The target was 2-amino-4-hydroxy-6-hydroxymethyldihydropteridine diphosphokinase from Synergistota.

Target sequence: MPEKARVLLSLGSNTGNRLLMLTKAQEELERRGFCITSRSRIWETFPWGLTDQPRFLNMCISAETELSPEEMLMTVKNIEVLLGRTKNLKWGPREIDIDIIAIGELVINGPDLTVPHSHMHERAFVLIPLREINPCFRHPVTGMTPDEMLSLLPEEKMEWIV

Starting minibinder: GIIMRPVFEILGKSKDGEEVLVTAVVNGDKVDIRFYTDPDDLDNYYVITHEAENAENYTNEDLLKILEEYEDYADEAVEELKKR

This is the structural model for those sequences.
């Protein structure tokens, strides 16, 4: 029996009906072999001081799957393409980013897939939602928790403590 | 720097049928209710402040319940955004 892997995914959307896009991405993940076990809150992010920058919605999910890492990547990319093809609806879905953050304790350094995600440690929009669903997560290479990684970010911090 | 706030949003309509994206944004002990009519311009919005307590701990369900209290404001938002 193939064992189920635990995978952490980061989802982001910045145009149109952003929450609908996150919802549709989760539905497509479930249709394609990801059993979602935890979901963070939805967070809006943007650079401070710039009013014309896009405002992303970000969330983190935890899922279980029997897919291989290559199959996980292919599935995520297929979903991004599927949902990026919209009818020309005013508030229709437009773009979705789905990043594989971690697959259990695996360390993969492939040409098309790096796990844990190479930039997760410097991204508050990954770490804050991740902390909500897995505060005891430890980076497979560094051993750091989300709180520990957040503490190393530049003093540009969120003004909201959650 | 980077600003991150918990949010939830729904797609509503004015009485004339214009679609309005309504976003509840946690902002300290307050929740800002933002109304958007242009999906390509999310920096131009009408806002109403909802006074709250301990809003930083609100769940998606809490924010959805708040959004339901403001569905009648879509008409006001559309009218105000047209003036700009």
């Amino acid at each position: 029996m193939p064992e189920k892997a635990r995978v952490l995914l980061s989802l982001g959307s910045n145009t149109g009906n952003r929450l609908l896009m996150l919802t549709k991405a989760q539905e497509e993940l479930e249709r394609r072999g990801f059993c979602i076990t935890s979901r963070s809150r939805i967070w809006e992010t943007f650079p401070w001081g710039l009013t014309d920058q896009p405002r992303f919605l970000n969330m983190c999910i935890s899922a279980e799957t029997e897919l291989s890492p290559e199959e996980m990547l292919m599935t995520v990319k297929n979903i991004e393409v599927l949902l990026g093809r919209t009818k020309n609806l005013k508030w229709g879905p437009r773009e979705i980013d789905i990043d594989i953050i971690a697959i259990g304790e695996l360390v993969i350094n492939g040409p098309d897939l790096t796990v844990p995600h190479s930039h997760m440690h410097e991204r508050a929009f990954v770490l804050i939602p991740l902390r909500e669903i897995n505060p005891c997560f430890r980076h497979p290479v560094t051993g750091m928790t989300p709180d520990e990684m957040l503490s190393l970010l530049p003093e540009e911090k969120m003004e909201w403590i959650v | 720097g980077i600003i991150m706030r918990p949010v939830f949003e729904i797609l509503g309509k004015s009485k004339d049928g214009e679609e309005v994206l309504v976003t509840a944004v946690v902002n300290g002990d307050k929740v800002d209710i933002r109304f958007y009519t242009d999906p390509d311009d999310l920096d131009n919005y009408y806002v109403i402040t909802h006074e709250a307590e301990n809003a930083e701990n609100y769940t998606n369900e809490d924010l959805l319940k708040i959004l339901e209290e403001y569905e009648d404001y879509a008409d006001e938002a559309v009218e105000e955004l047209k003036k700009r």

All structures were computer models, and all effects on binding were predicted from them rather than measured.

## Variant 1: E9D

The modelled interface after E9D was plausibly less stable than that of the starting design. In the binder's first strand, E9 had formed a salt bridge with target R18, hydrogen-bonded to the L19 backbone and rested against L19 and L57. Aspartate kept the bridge and the L19 packing but lost the rest, suggesting that reach mattered as well as charge.

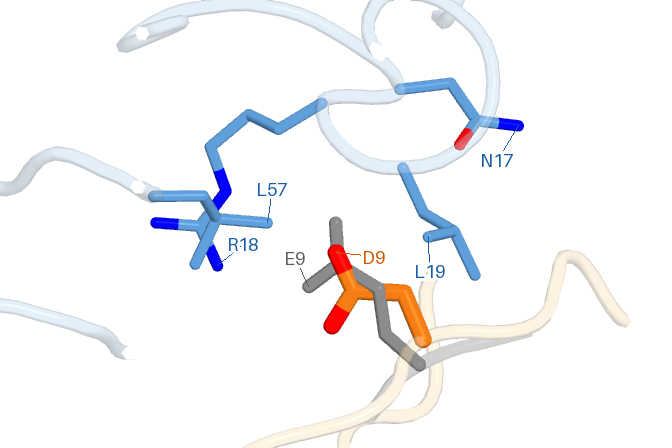
E9D beside target N17, R18, L19 and L57, with the old side chain gray, the new one orange and target residues blue. These views use one predicted model apiece and draw its polar contacts as dashes; the discussion ignores those that don't recur across predictions.

## Variant 2: D40T

Taken on its own, D40T appeared binding-neutral in the prediction and was not kept. The binder's loop residue D40 had paired with target R94, whereas threonine made no lasting contact. That salt bridge seemed dispensable in this setting.

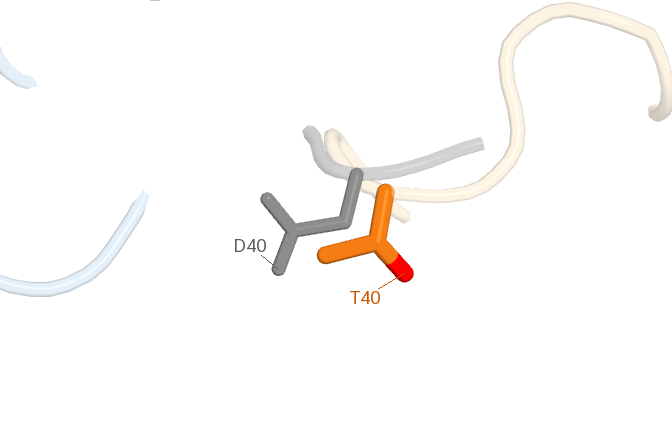
D40T with the old binder laid onto the new pose and no target residue near enough to draw.

## Variant 3: T37I

After T37I, the predicted affinity was much lower. The backbone of T37, in the same binder loop, had hydrogen-bonded to target K90, but the variant could not be placed reliably on the target. Isoleucine offers the same backbone groups, so its greater bulk or missing hydroxyl may have disturbed the loop.

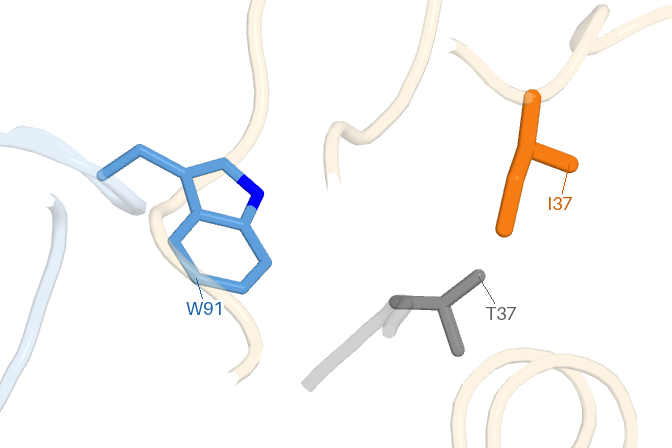
T37I near target W91, with the variant laid onto the earlier design's pose.

## Variant 4: M4F

M4F left the computed interface plausibly less stable. The binder's first-strand M4 had nestled among target W43, T45, A124, F125 and I128. Phenylalanine kept these neighbors and added W160, so lost contacts did not explain the result. Flexible methionine perhaps fitted this largely hydrophobic patch better than a rigid ring.

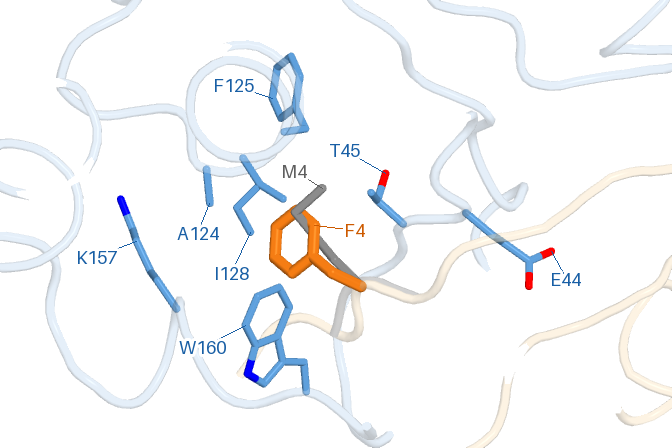
M4F among target E44, T45, A124, F125, I128, K157 and W160.

## Variant 5: D29M

By itself, D29M was predicted to disfavor binding strongly. D29 lay in a binder loop with no persistent target contact, and the variant had no well-defined binding position. No lost interaction accounted for this, although the loop may have needed a small polar residue to hold its shape.

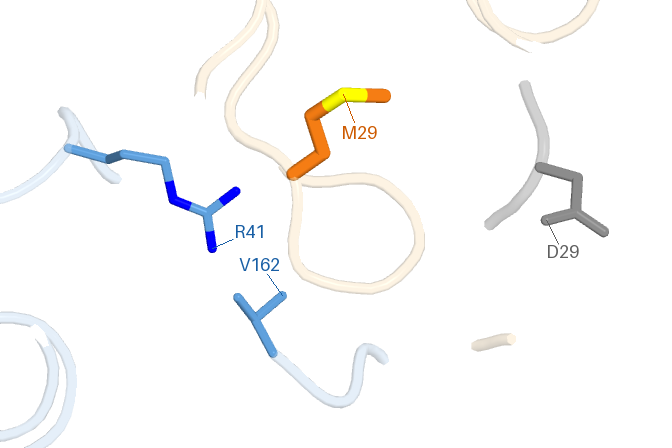
D29M near target R41 and V162, with the variant laid onto the earlier design's pose.

## Variant 6: D38A

After D38A, the expected affinity was about the same, and the starting design was retained. Both side chains at this binder loop position only grazed target W91. Elsewhere, binder I2 came to rest on target T45 while binder Y36 left W91, changes that may have offset each other.

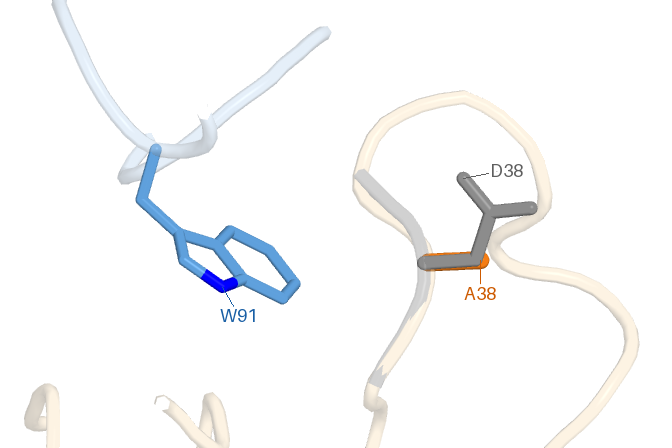
D38A beside target W91.

## Variant 7: E9R

The predicted interface after E9R was plausibly far less stable. Arginine put a positive charge where binder E9 had paired with target R18, and no dependable bound arrangement emerged. Repulsion was a likely cause, consistent with the milder penalty for aspartate, which had preserved the negative charge.

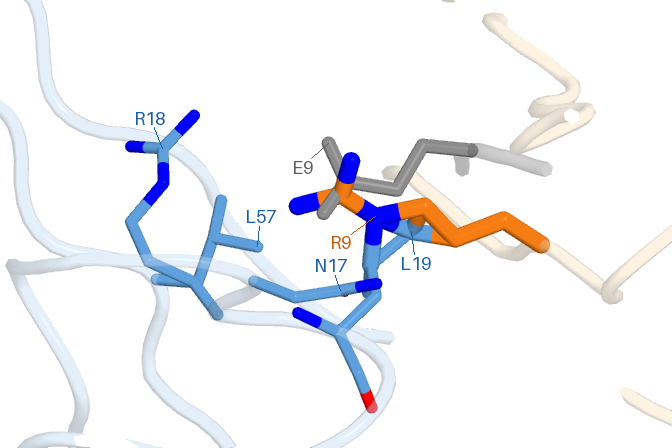
E9R beside target N17, R18, L19 and L57.

## Variant 8: V26R

Taken alone, V26R appeared to disfavor binding strongly in the model. V26, in the binder's second strand, had made no consistent target contact, yet the variant's placement became uncertain. Exchanging a compact, strand-favoring residue for a long charged one may have damaged the binder's own fold.

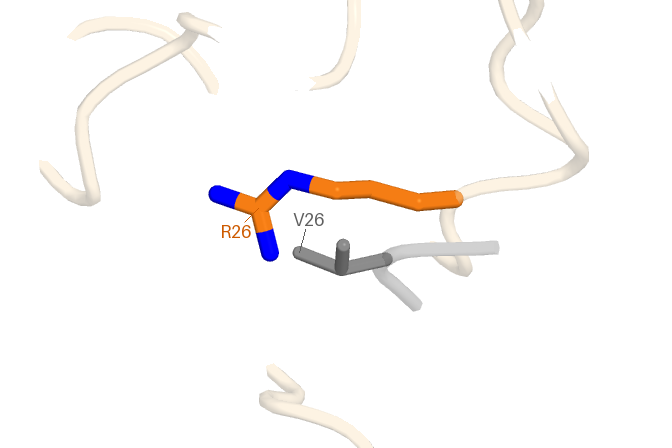
V26R, with no target residue near enough to draw.

## Variant 9: E19W

After E19W, the computed affinity fell sharply. E19, also in the binder's second strand, had lain against target W91. Tryptophans can stack on one another, but this variant found no convincing position on the target, possibly because the new ring was too large for the space.

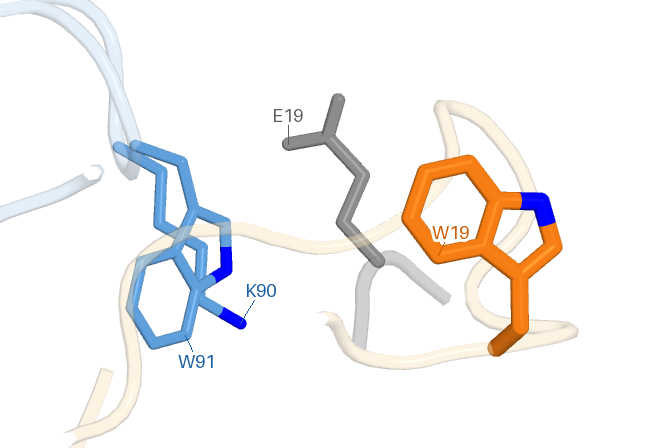
E19W near target K90 and W91, with the variant laid onto the earlier design's pose.

## Variant 10: G1R

With G1R, the modelled interface was plausibly as stable as before, so glycine stayed. Arginine preserved the backbone hydrogen bond between the binder's first residue and target W48, and added packing against W48 and a salt bridge to target E159. The cost of ordering a long side chain at the chain's end may have cancelled these gains.

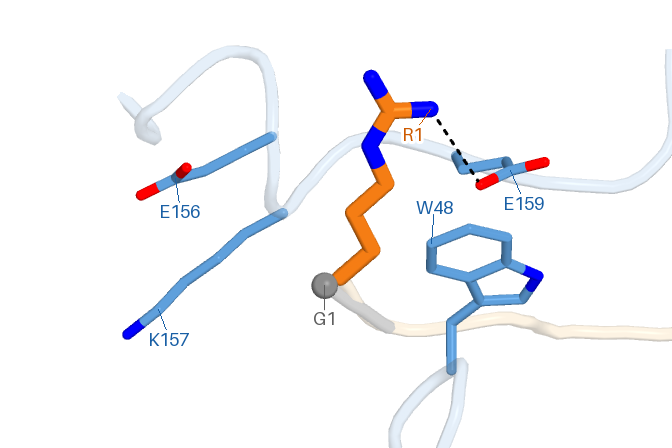
G1R beside target W48, E156, K157 and E159.

## Variant 11: V25I

On its own, V25I was predicted to be roughly binding-neutral and was not adopted. Like valine, isoleucine in the binder's second strand only brushed target E44. Binder R5 took over from R34 as the salt-bridge partner of E44 and met target F46, but also neared the like-charged target R55. Binder D40 and L42 lost their respective contacts with target R94 and R18. Gains and losses apparently balanced.

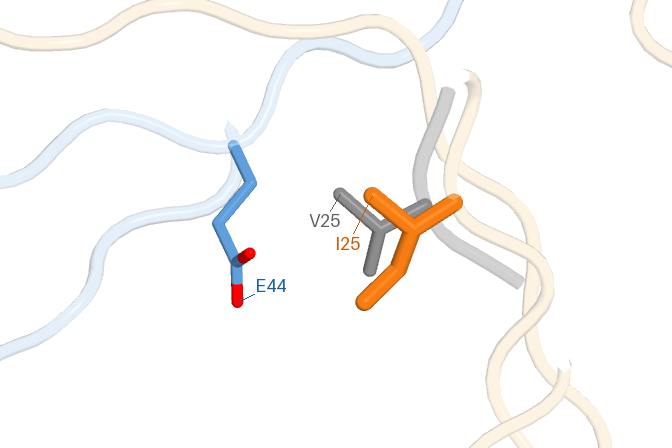
V25I beside target E44.

## Variant 12: V25H

After V25H, the expected affinity was far lower. Histidine gained a hydrogen bond to target E44, while binder R34, D40 and L42 lost the same contacts as with V25I. Those losses alone therefore could not explain the drop. A polar ring may have suited the strand's packing poorly, and binder R5 gained nothing in compensation this time.

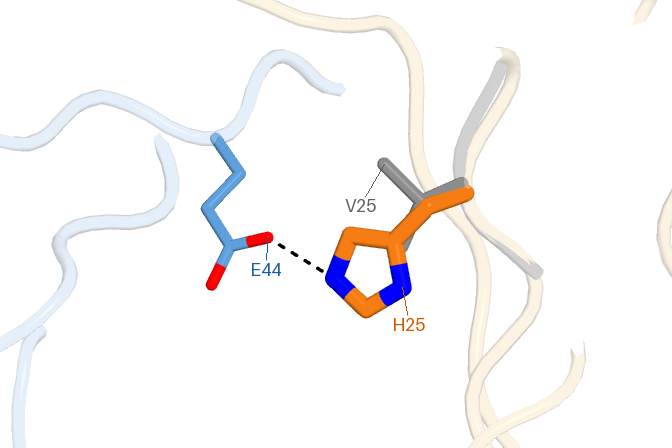
V25H beside target E44.

## Variant 13: P39I

The computed interface after P39I was plausibly more stable, and this variant became the best design so far. In the binder loop, proline had leaned on target K90 and W91, whereas isoleucine held W91 and reached G16 and N17. Its larger nonpolar surface seemed to outweigh the loss of binder T37's hydrogen bond to K90 and of the packing of binder Y36 and L42 against target W91 and R18, respectively.

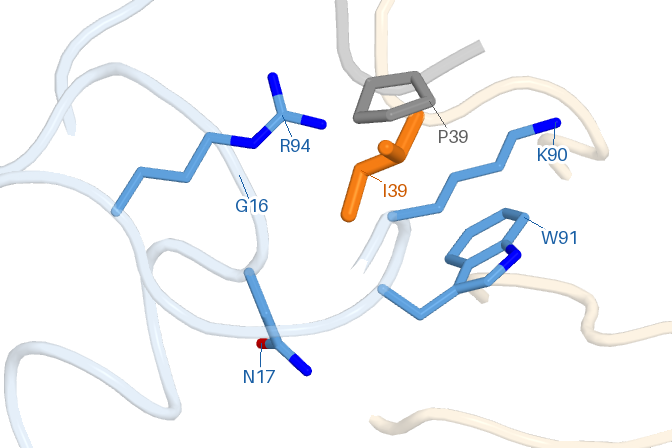
P39I among target G16, N17, K90, W91 and R94.

## Variant 14: D40S

Added alone to the P39I design, D40S appeared to disfavor binding in the prediction. Serine gave up the salt bridge to target R94, although binder I2 gained a backbone hydrogen bond with target K157. Threonine had shed the same bridge without penalty, so the bridge may have mattered more beside I39, or serine may have supported the loop less well.

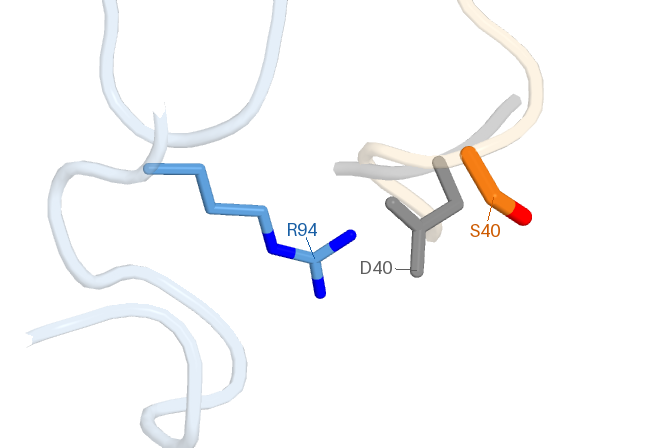
D40S beside target R94.

## Variant 15: N60M

After N60M, the predicted affinity was much lower than that of the best design so far. In that design, N60 in the binder's first helix hydrogen-bonded to the backbone of target I42. Methionine instead lay against R41 and I42, probably leaving a polar backbone group without its partner.

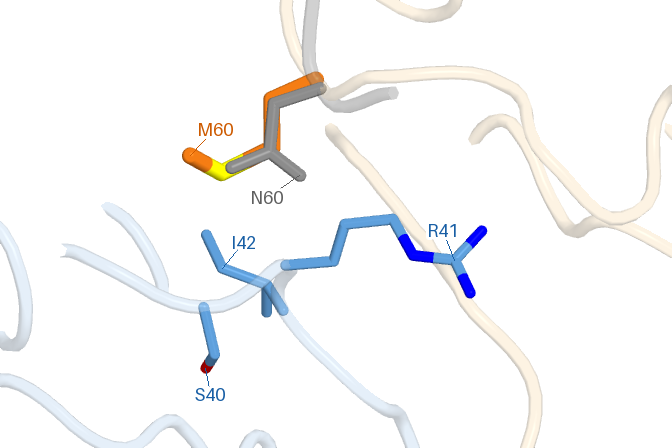
N60M beside target S40, R41 and I42.

## Variant 16: P6Y

P6Y made the modelled interface plausibly less stable. In the P39I design, the binder's first-strand P6 touched target R41, W43 and V162, and tyrosine retained only R41 and W43. Proline's compact ring and constrained backbone may have fitted this spot better than a projecting aromatic group.

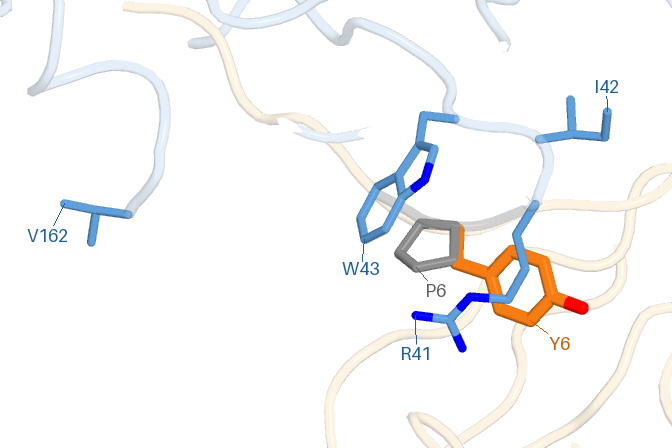
P6Y among target R41, I42, W43 and V162.

## Variant 17: E19I

As a single substitution in the P39I design, E19I was predicted to favor binding, and it was kept. Binder E19 had both hydrogen-bonded to and rested on target W91, and isoleucine kept only the packing. Binder I2 also gained a backbone hydrogen bond with target E159, and binder D38 a salt bridge with target K90. A medium-sized aliphatic group seemed to suit W91 better than either charged glutamate or bulky tryptophan.

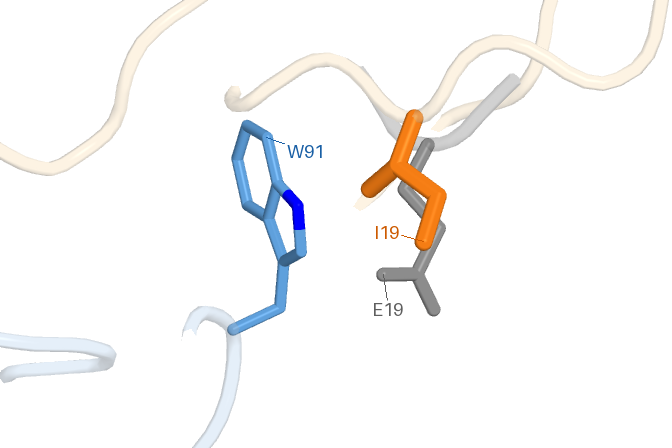
E19I beside target W91.

## What the target wanted from a binder

The best design overall carried E19I+P39I and was predicted to bind far better than the starting design.

Final sequence: GIIMRPVFEILGKSKDGEIVLVTAVVNGDKVDIRFYTDIDDLDNYYVITHEAENAENYTNEDLLKILEEYEDYADEAVEELKKR

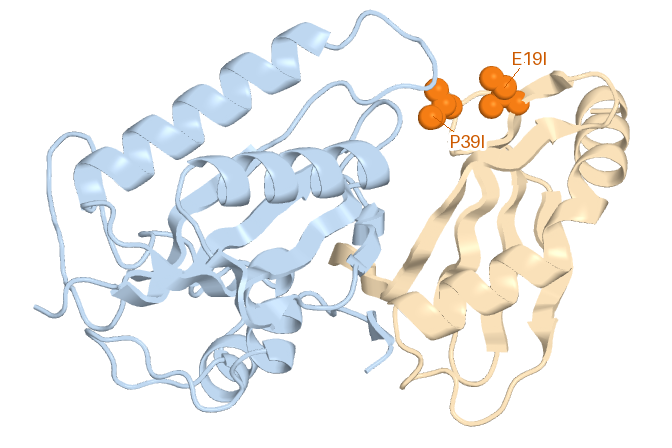
The final complex, with the target pale blue, the binder pale orange and the E19I+P39I side chains as orange spheres.

The predictions favored a binder whose first strand paired with the target's backbone, binder G1, I3, R5 and V7 bonding to target W48, F46, E44 and I42 in turn. In the final model, binder I2 and M4 also made backbone bonds to the target strand carrying E159 and I161. Among the side chains tried on the binder's strand, the preference was for flexible M4 in the hydrophobic patch, compact P6 against target W43, and a long acidic residue, E9, opposite target R18.

Both predicted gains came from placing isoleucine against target W91, at binder positions 19 and 39. Polar contacts completed the modelled interface: binder D38, D40 and D43 paired with target K90, R94 and R55, binder R34 with target E44, and binder N60 with the target's I42 backbone.

In the binder, the predictions argued against aromatic rings at positions 4, 6 and 19, a positive charge at 9, serine at 40, and the hydrophobic replacements tried for D29, T37 and N60. They also favored keeping positions 25 and 26 aliphatic, although these made little or no contact with the target.